User: The target is an isochorismatase-like domain-containing protein from the Fusarium solani species complex, possibly just one domain of it.

Target sequence: MTGQITMAPPSSALFVIDIQHDLARDPKTEIPHAARIRDAGEVILSAARGISRKSPLIVFVQHEEPPEEGPLVKGSEPWKLVFDSQTNNSREILVPKTTRMIHGVSFCAFGIDRE

Starting minibinder, 73 residues: MDKELKEILEETEKHGFTYLLEEVDEKRMYMAIIDPRKAKDPKKAYLHLHYIEDDKTLEKAVKESLEFLKSLN

Here is the predicted structure of the unmutated complex.
């Protein structure tokens, strides 16, 4: 990191937290509401990506856990994101987390800096 | 609804807030407007929150979030 702030992060950042495949939502047991939740996420993400200048920073938070704690094991199918980040876009950031955060607000307070 | 969502994002920027979308379970997500300066006190950091289960709750969340943000101007 250069030590320069590339401008204060935009205050309108969009955090997309823990929206992952999780095999507990097996397609065989998936109901229409689950599909609508995915559609709603797509609509919101599309809107954020469609904002021109001063577009929001989009931060995807991806939880990973050891096998004894649950299914979201790094590299497994349940762990994979439902909404793909645009890896070639500097305005889209992937942040892995390995601890159980009580809520997403903790990321909002500390920005994107990972220490 | 695209227009309204863009307005929400613009209004959150004006107030220094953050917009958050987080999955609760396979049936629900929530949309929240967060004051990041209050993150250490979750009771106060979550300024506005809606659970989204379908198109109807999404439309409500968008409308009410925008009304909330504009009421602060």
């Amino acid at each position: 990191m250069t030590g320069q702030i590339t401008m204060a992060p935009p205050s309108s950042a969009l955090f997309v937290i823990d929206i992952q495949h999780d095999l507990a939502r097996d397609p065989k047991t998936e109901i229409p509401h689950a599909a609508r939740i995915r559609d709603a996420g797509e609509v919101i993400l599309s809107a954020a990506r469609g904002i021109s200048r001063k577009s929001p920073l989009i931060v995807f938070v991806q939880h990973e856990e050891p096998p004894e704690e649950g299914p979201l094991v790094k590299g497994s199918e349940p762990w994979k994101l439902v909404f793909d980040s645009q890896t070639n876009n500097s305005r889209e950031i992937l942040v892995p987390k390995t601890t159980r955060m009580i809520h997403g607000v903790s990321f909002c307070a500390f920005g994107i800096d990972r220490e | 609804m695209d227009k309204e969502l863009k307005e929400i994002l613009e209004e959150t920027e004006k107030h220094g807030f953050t917009y958050l979308l987080e999955e609760v379970d396979e049936k629900r997500m929530y949309m929240a407007i967060i004051d990041p300066r209050k993150a250490k006190d979750p009771k106060k950091a979550y300024l506005h929150l809606h659970y989204i289960e379908d198109d109807k709750t999404l439309e409500k969340a968008v409308k009410e979030s925008l009304e909330f943000l504009k009421s602060l101007n």

What site does the binder occupy?

Model: A largely hydrophobic one. The binder's first strand pairs with target strand residues A13, F15 and I17. Its helices and second strand cover the target helix around A40 and I44, while binder I34 and the following loop meet target V105 and C108. All structures and binding effects here are computed, not measured. Each mutant is built from and compared with the reference, the best design so far.

User: Does E26L+I34E favour binding or disfavour it?

Model: It disfavours predicted binding. Binder I34 rests on target V105 and C108, whereas E26 only grazes target I37. The mutant has no reliable pose. A charge on that nonpolar patch may be costly, but neither mutation is isolated.

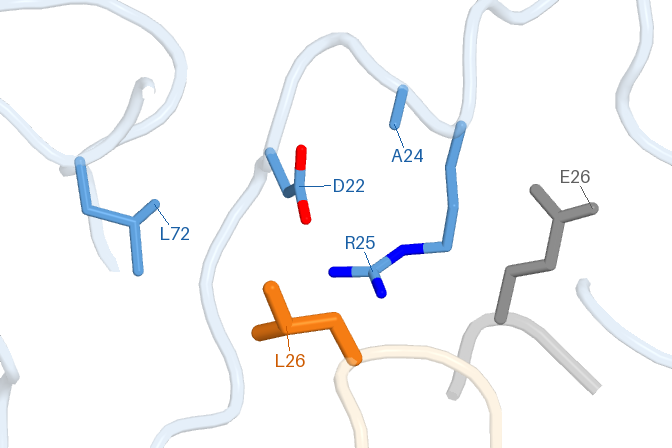
E26L overlaid on the reference pose near target A24 and R25, with the old side chain gray, the new orange and target residues blue. Only one of the repeated predictions is pictured each time, with dashes for its possible hydrogen bonds; some don't hold up in repeat predictions, and the text doesn't count them.

User: Is the interaction likely to be reinforced by P42G?

Model: No, likely undermined. The binder's placement becomes uncertain, although its loop residue P42 has no steady target contact to lose. Glycine may loosen a loop that proline stiffens.

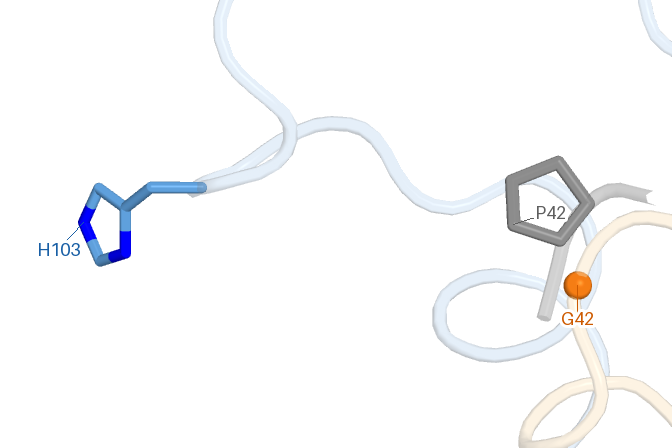
P42G with target H103.

User: Does L20M+M29F+Y30H+D55Y reduce affinity?

Model: Yes, predicted affinity falls, and no convincing pose emerges. In the reference, L20 meets target I17 and G104, M29 meets target I37 and A40, and D55 forms a salt bridge with target R36. Binder Y30 lacks steady contact. No single mutation can be blamed.

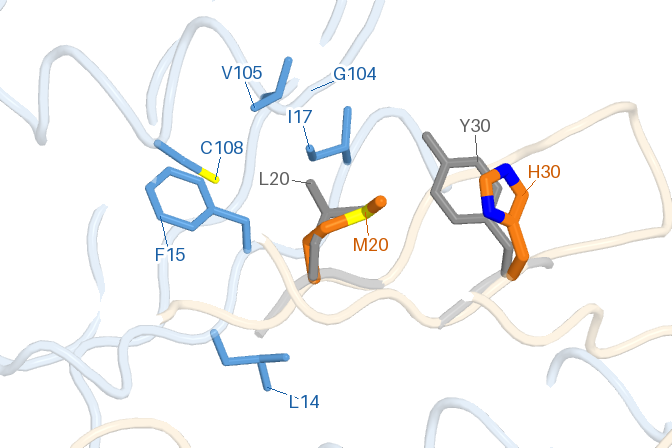
L20M+Y30H overlaid on the reference pose near target F15, I17 and G104.

User: Should I expect G16T+Y19I+Y46L+I52F to leave binding intact, or change it?

Model: Expect a change for the worse. Binder Y19 pairs with the target strand and Y46 touches target V105, while binder G16 and I52 make only glancing contact. Without a dependable mutant pose, the cause stays open.

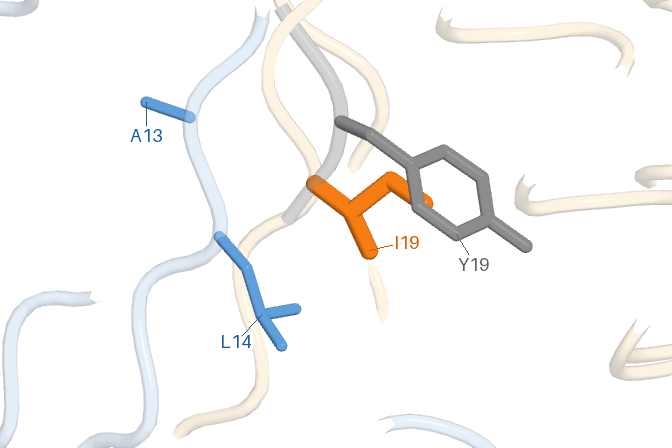
Y19I with target A13 and L14.

User: Does A39S help or hurt?

Model: It is predicted to hurt. The binder's loop alanine lies against target V105 and A109, and the mutant cannot be placed confidently. A hydroxyl probably suits these nonpolar neighbours poorly.

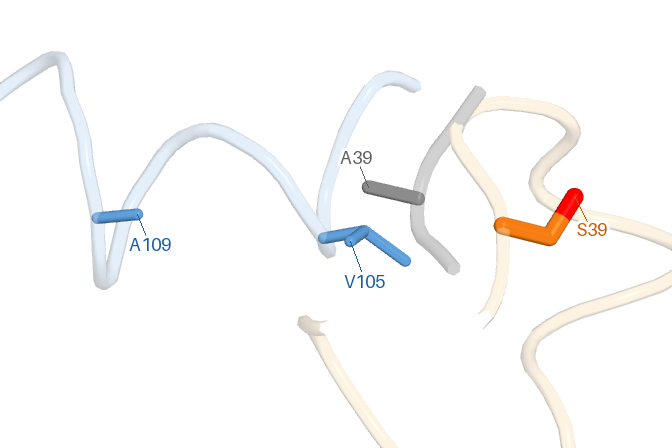
A39S with target V105 and A109.

User: Does D2L+E22N+E26N+D54L favour binding or disfavour it?

Model: Neither, the predictions suggest. Binder N22 keeps its contact with target I17 and removes a like charge near target D18. Binder L2 settles on target S46 and A47, and L54 gains a backbone hydrogen bond to target R36. However, binder E23 leaves target I19 and approaches D18, perhaps offsetting this. The reference stays.

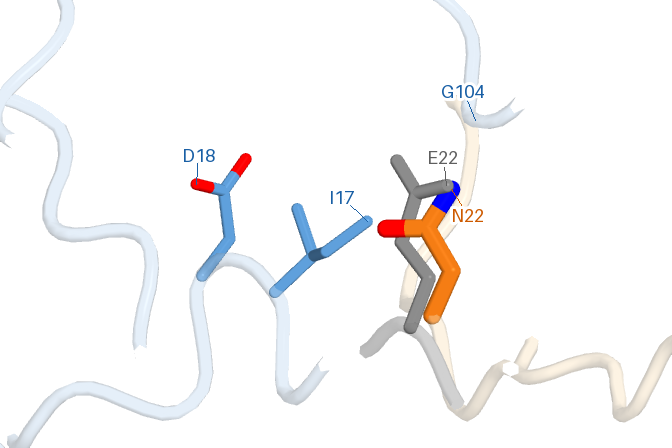
E22N with target I17 and D18.

User: Is E13L+Y19I+K27F+P36I likely to reinforce the interaction?

Model: No, it is expected to undermine it. The original side chains touch target S12, L14, I31 and C108, respectively, and the mutant's pose is unresolved. Y19I recurs in a poorer mutant, but again with other mutations.

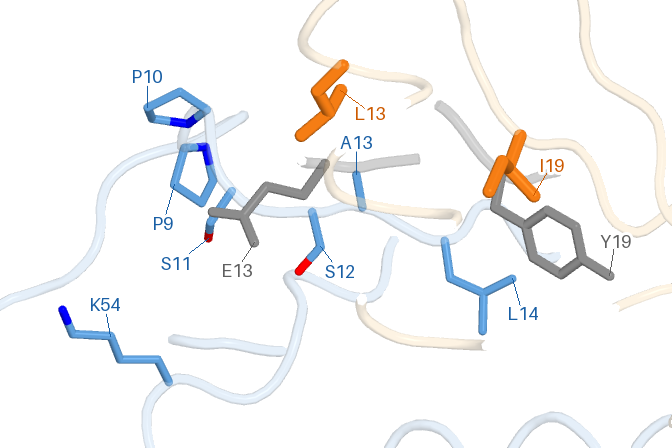
Y19I+E13L with target S12, L14 and K54.

User: Does L5W+K27I reduce affinity?

Model: Yes, computed affinity drops. L5, on the binder's first helix, fits against target V43, I44 and A47, and binder K27 touches target I31. Tryptophan may be too bulky, though no trustworthy pose or single mutant confirms that.

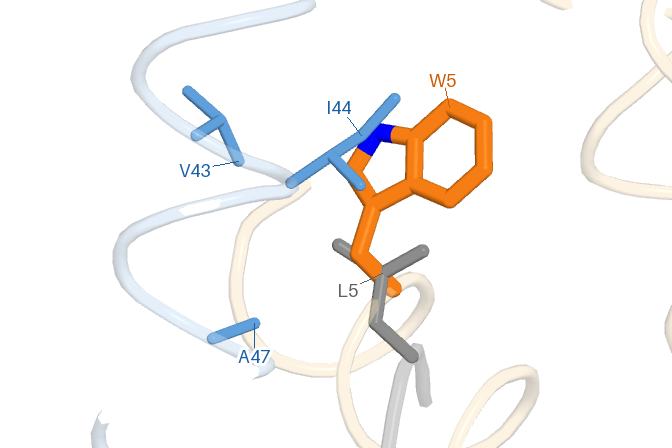
L5W with target V43, I44 and A47.

User: Should M29Y leave binding intact, or change it?

Model: It changes predicted binding for the worse. M29, on the binder's second strand, lies against target I37 and A40, and the mutant finds no clear placement. Flexible methionine may fit where a rigid ring with a polar tip cannot.

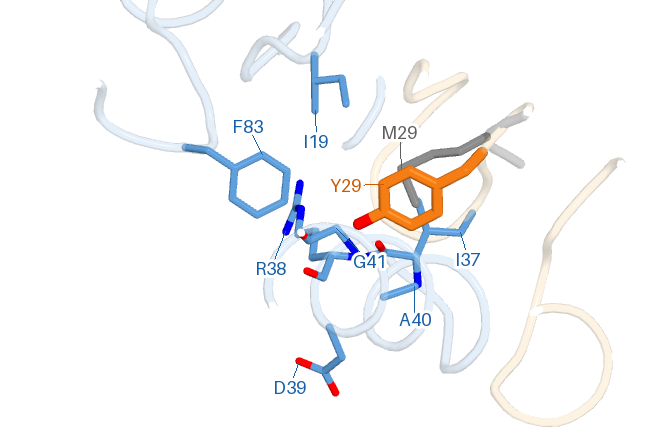
M29Y overlaid on the reference pose near target I37 and A40.

User: Does D55W help or hurt?

Model: Neither, as modelled. The binder's second helix trades its salt bridge with target R36 for packing against target V43, apparently an even exchange. The starting design remains the reference.

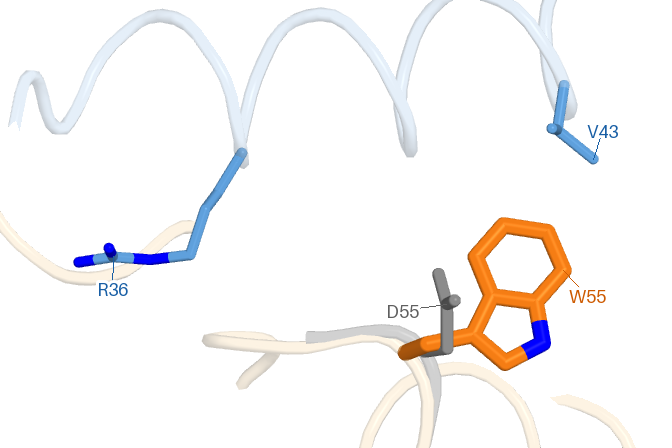
D55W with target R36 and V43.

User: Does T18S favour binding or disfavour it?

Model: It favours predicted binding and becomes the reference. On the binder's first strand, threonine touches target A13, F15 and C108. Serine gives up the last of these but adds a hydrogen bond to the backbone of target A13, which may secure this end of the strand pairing.

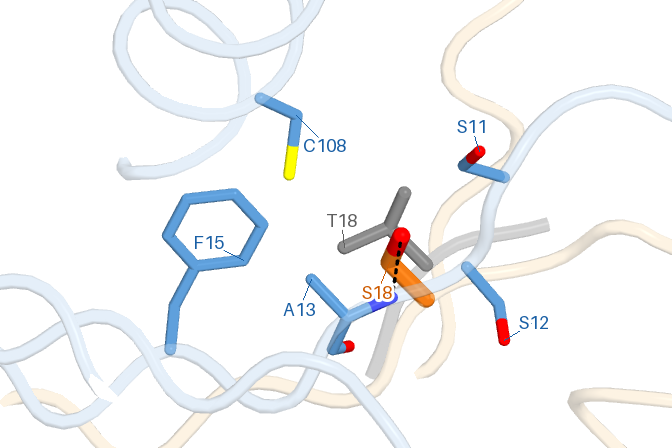
T18S with target A13, F15 and C108.

User: Is the interaction likely to be reinforced by E13V+L20E?

Model: Yes, the predicted gain is large, and both mutations carry forward. On the binder's first helix, E13 only brushes target S12 and K54, whereas valine nestles against target S12, I51 and P56. On the strand, E20 keeps leucine's contacts with target F15 and I17 and adds a hydrogen bond to the backbone of target G104. Better hydrophobic packing, the polar anchor or both could be responsible.

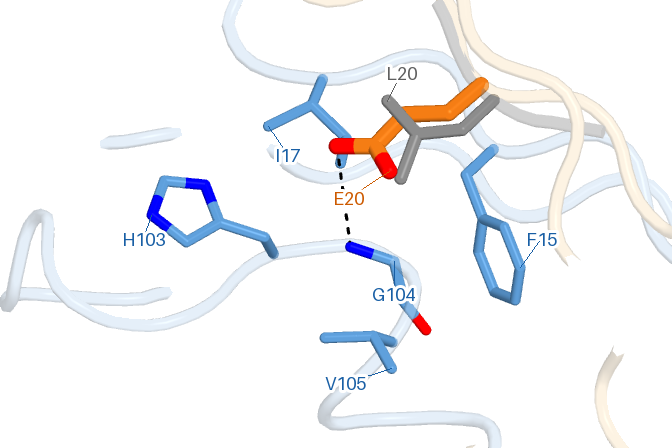
L20E with target F15, I17 and G104.

User: Does L9M+I52V reduce affinity?

Model: No, predicted affinity stays about level, so the reference holds. Binder M9 keeps leucine's contacts with target I44, A47 and A48 and also reaches target L14. Binder V52, like isoleucine, touches target I37. Both swaps preserve nonpolar packing.

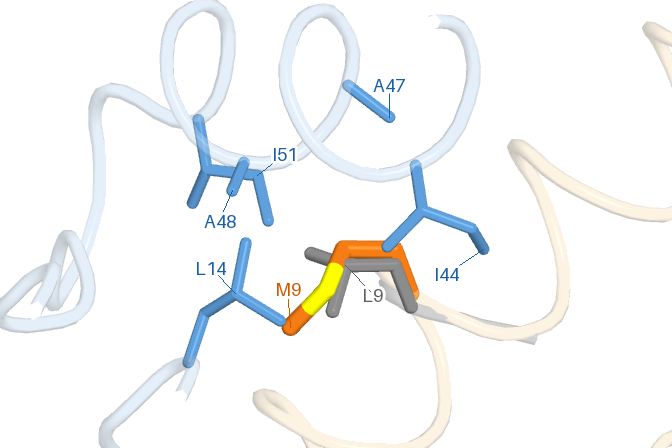
L9M with target L14, I44, A47 and A48.

User: Should I expect G16A to leave binding intact, or change it?

Model: Expect it to become far worse. G16, in the loop before the binder's first strand, only skims target S12. Alanine has no steady contact, and the binder adopts a different pose. Contacts alone don't explain this; the turn may need backbone angles that glycine adopts more easily.

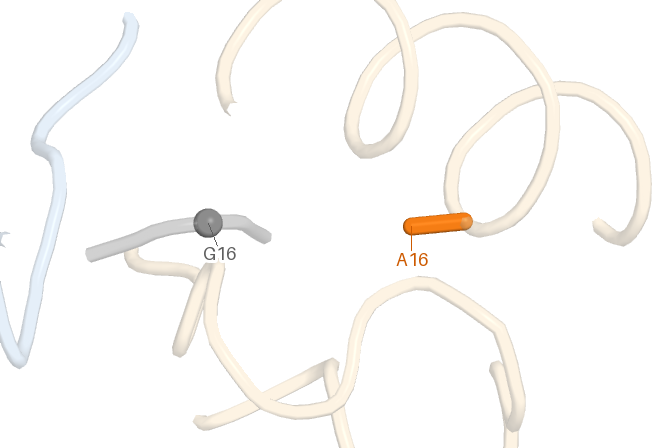
G16A, with the reference binder overlaid on the mutant's pose.

User: Does L58F help or hurt?

Model: It helps predicted binding and joins the reference. On the binder's second helix, both side chains touch target R36 and A40, but the ring may cover them more fully. Binder L21 also shifts from target L14 and I44 to I19.

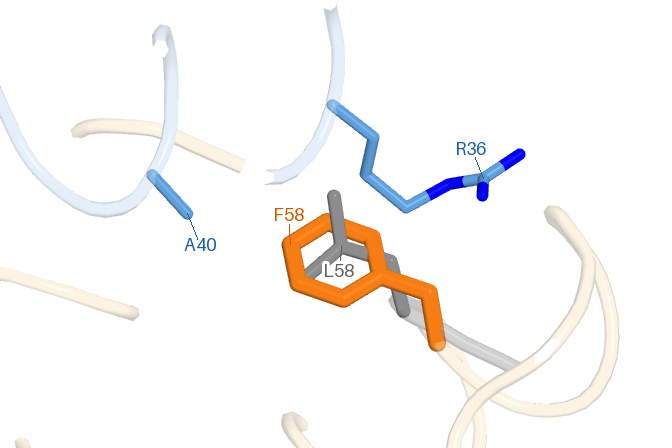
L58F with target R36 and A40.

User: Does L9I favour binding or disfavour it?

Model: Neither, by prediction, and it is not kept. Isoleucine meets the same target I44, A47 and A48, suggesting that this helix position accepts similarly sized hydrophobic side chains.

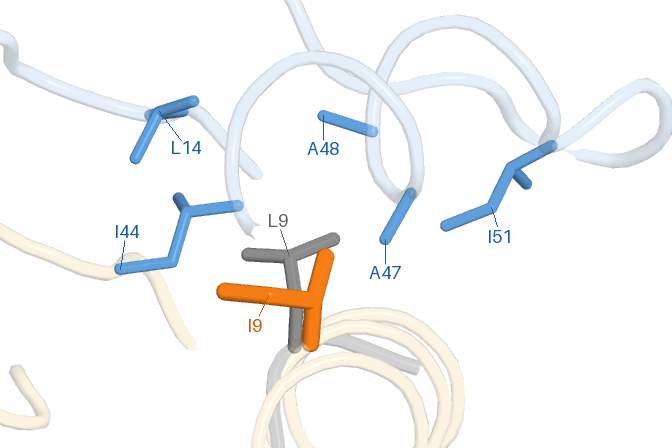
L9I with target I44, A47 and A48.

User: Is E22M+E23F likely to reinforce the interaction?

Model: No, it is expected to stay much as it is. Binder M22 removes the like charge near target D18 and reaches target H103. Binder F23 keeps target I19 and L23 and adds D18, I31 and I37. The contacts don't explain the lack of gain, and the reference is unchanged.

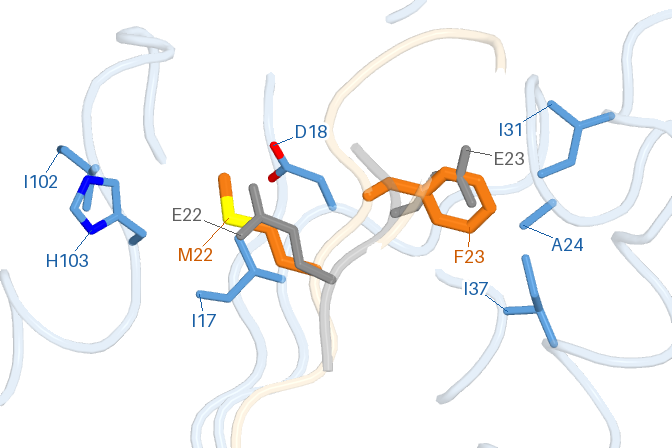
E22M+E23F with target D18, I31, I37 and H103.

User: Does S18T+E23I+E26K+Y30K reduce affinity?

Model: No, it raises predicted affinity, and all four carry forward. Binder I23 keeps its backbone pairing with target I17 and extends its packing to target D18, I31 and I37. Where binder E26 hardly makes contact, K26 lies against target L23 and the like-charged R100 and forms a salt bridge with target E65. The restored T18 keeps serine's hydrogen bond to target A13, and binder K30 just grazes target H103. The salt bridge plausibly contributes, but no mutation is isolated.

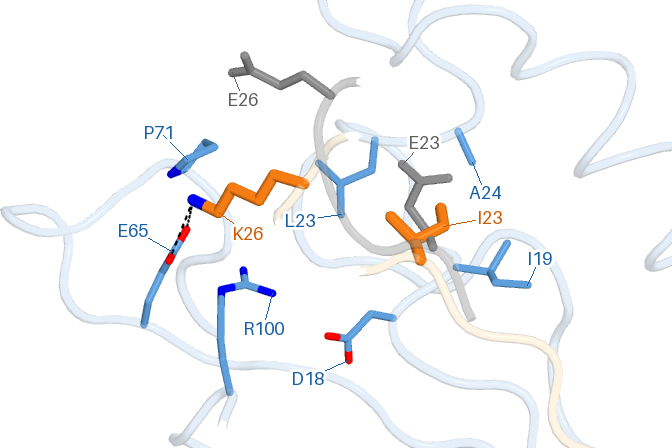
E23I+E26K with target I19, L23, E65 and R100.

User: Should K6V leave binding intact, or change it?

Model: It leaves predicted binding intact and is not kept. Lysine and valine both touch target A47 from the binder's first helix, so the charge seems dispensable.

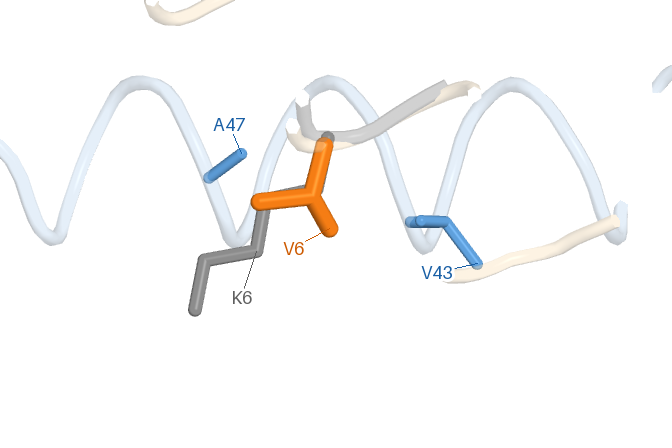
K6V with target V43 and A47.

User: Which design is best overall?

Model: The one carrying E13V+L20E+E23I+E26K+Y30K+L58F, with position 18 back to threonine. It is predicted to bind far better than the start, with a confidently modelled interface.

Final sequence: MDKELKEILEETVKHGFTYELEIVDKKRMKMAIIDPRKAKDPKKAYLHLHYIEDDKTFEKAVKESLEFLKSLN

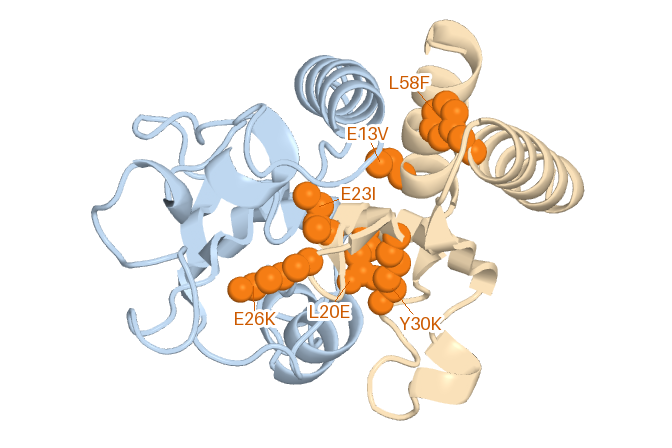
The final complex, with the target pale blue, the binder pale orange and side chains that differ from the start as orange spheres.

User: What does this target want from a binder?

Model: The predictions favour a binder strand whose residues 19, 21 and 23 pair with the backbone of target A13, F15 and I17. Serine or threonine at binder position 18 and glutamate at 20 add hydrogen bonds to the target backbone.

Around that strand, they favour hydrophobic coverage: binder L5 and a medium nonpolar residue at 9 against target I44, V13 against target I51 and P56, I23 and M29 against target I37, and F58 over target R36 and A40. Binder K26 complements target E65. Support for binder positions 13, 20, 23 and 26 comes only from combined mutations.

In the binder, the predictions argue most strongly against replacing G16, even with alanine, and also against glycine at 42, serine at 39 and tyrosine at 29. Tryptophan at 5 and glutamate at 34 are suspect, though never isolated. Extra contacts alone do not ensure better predicted binding.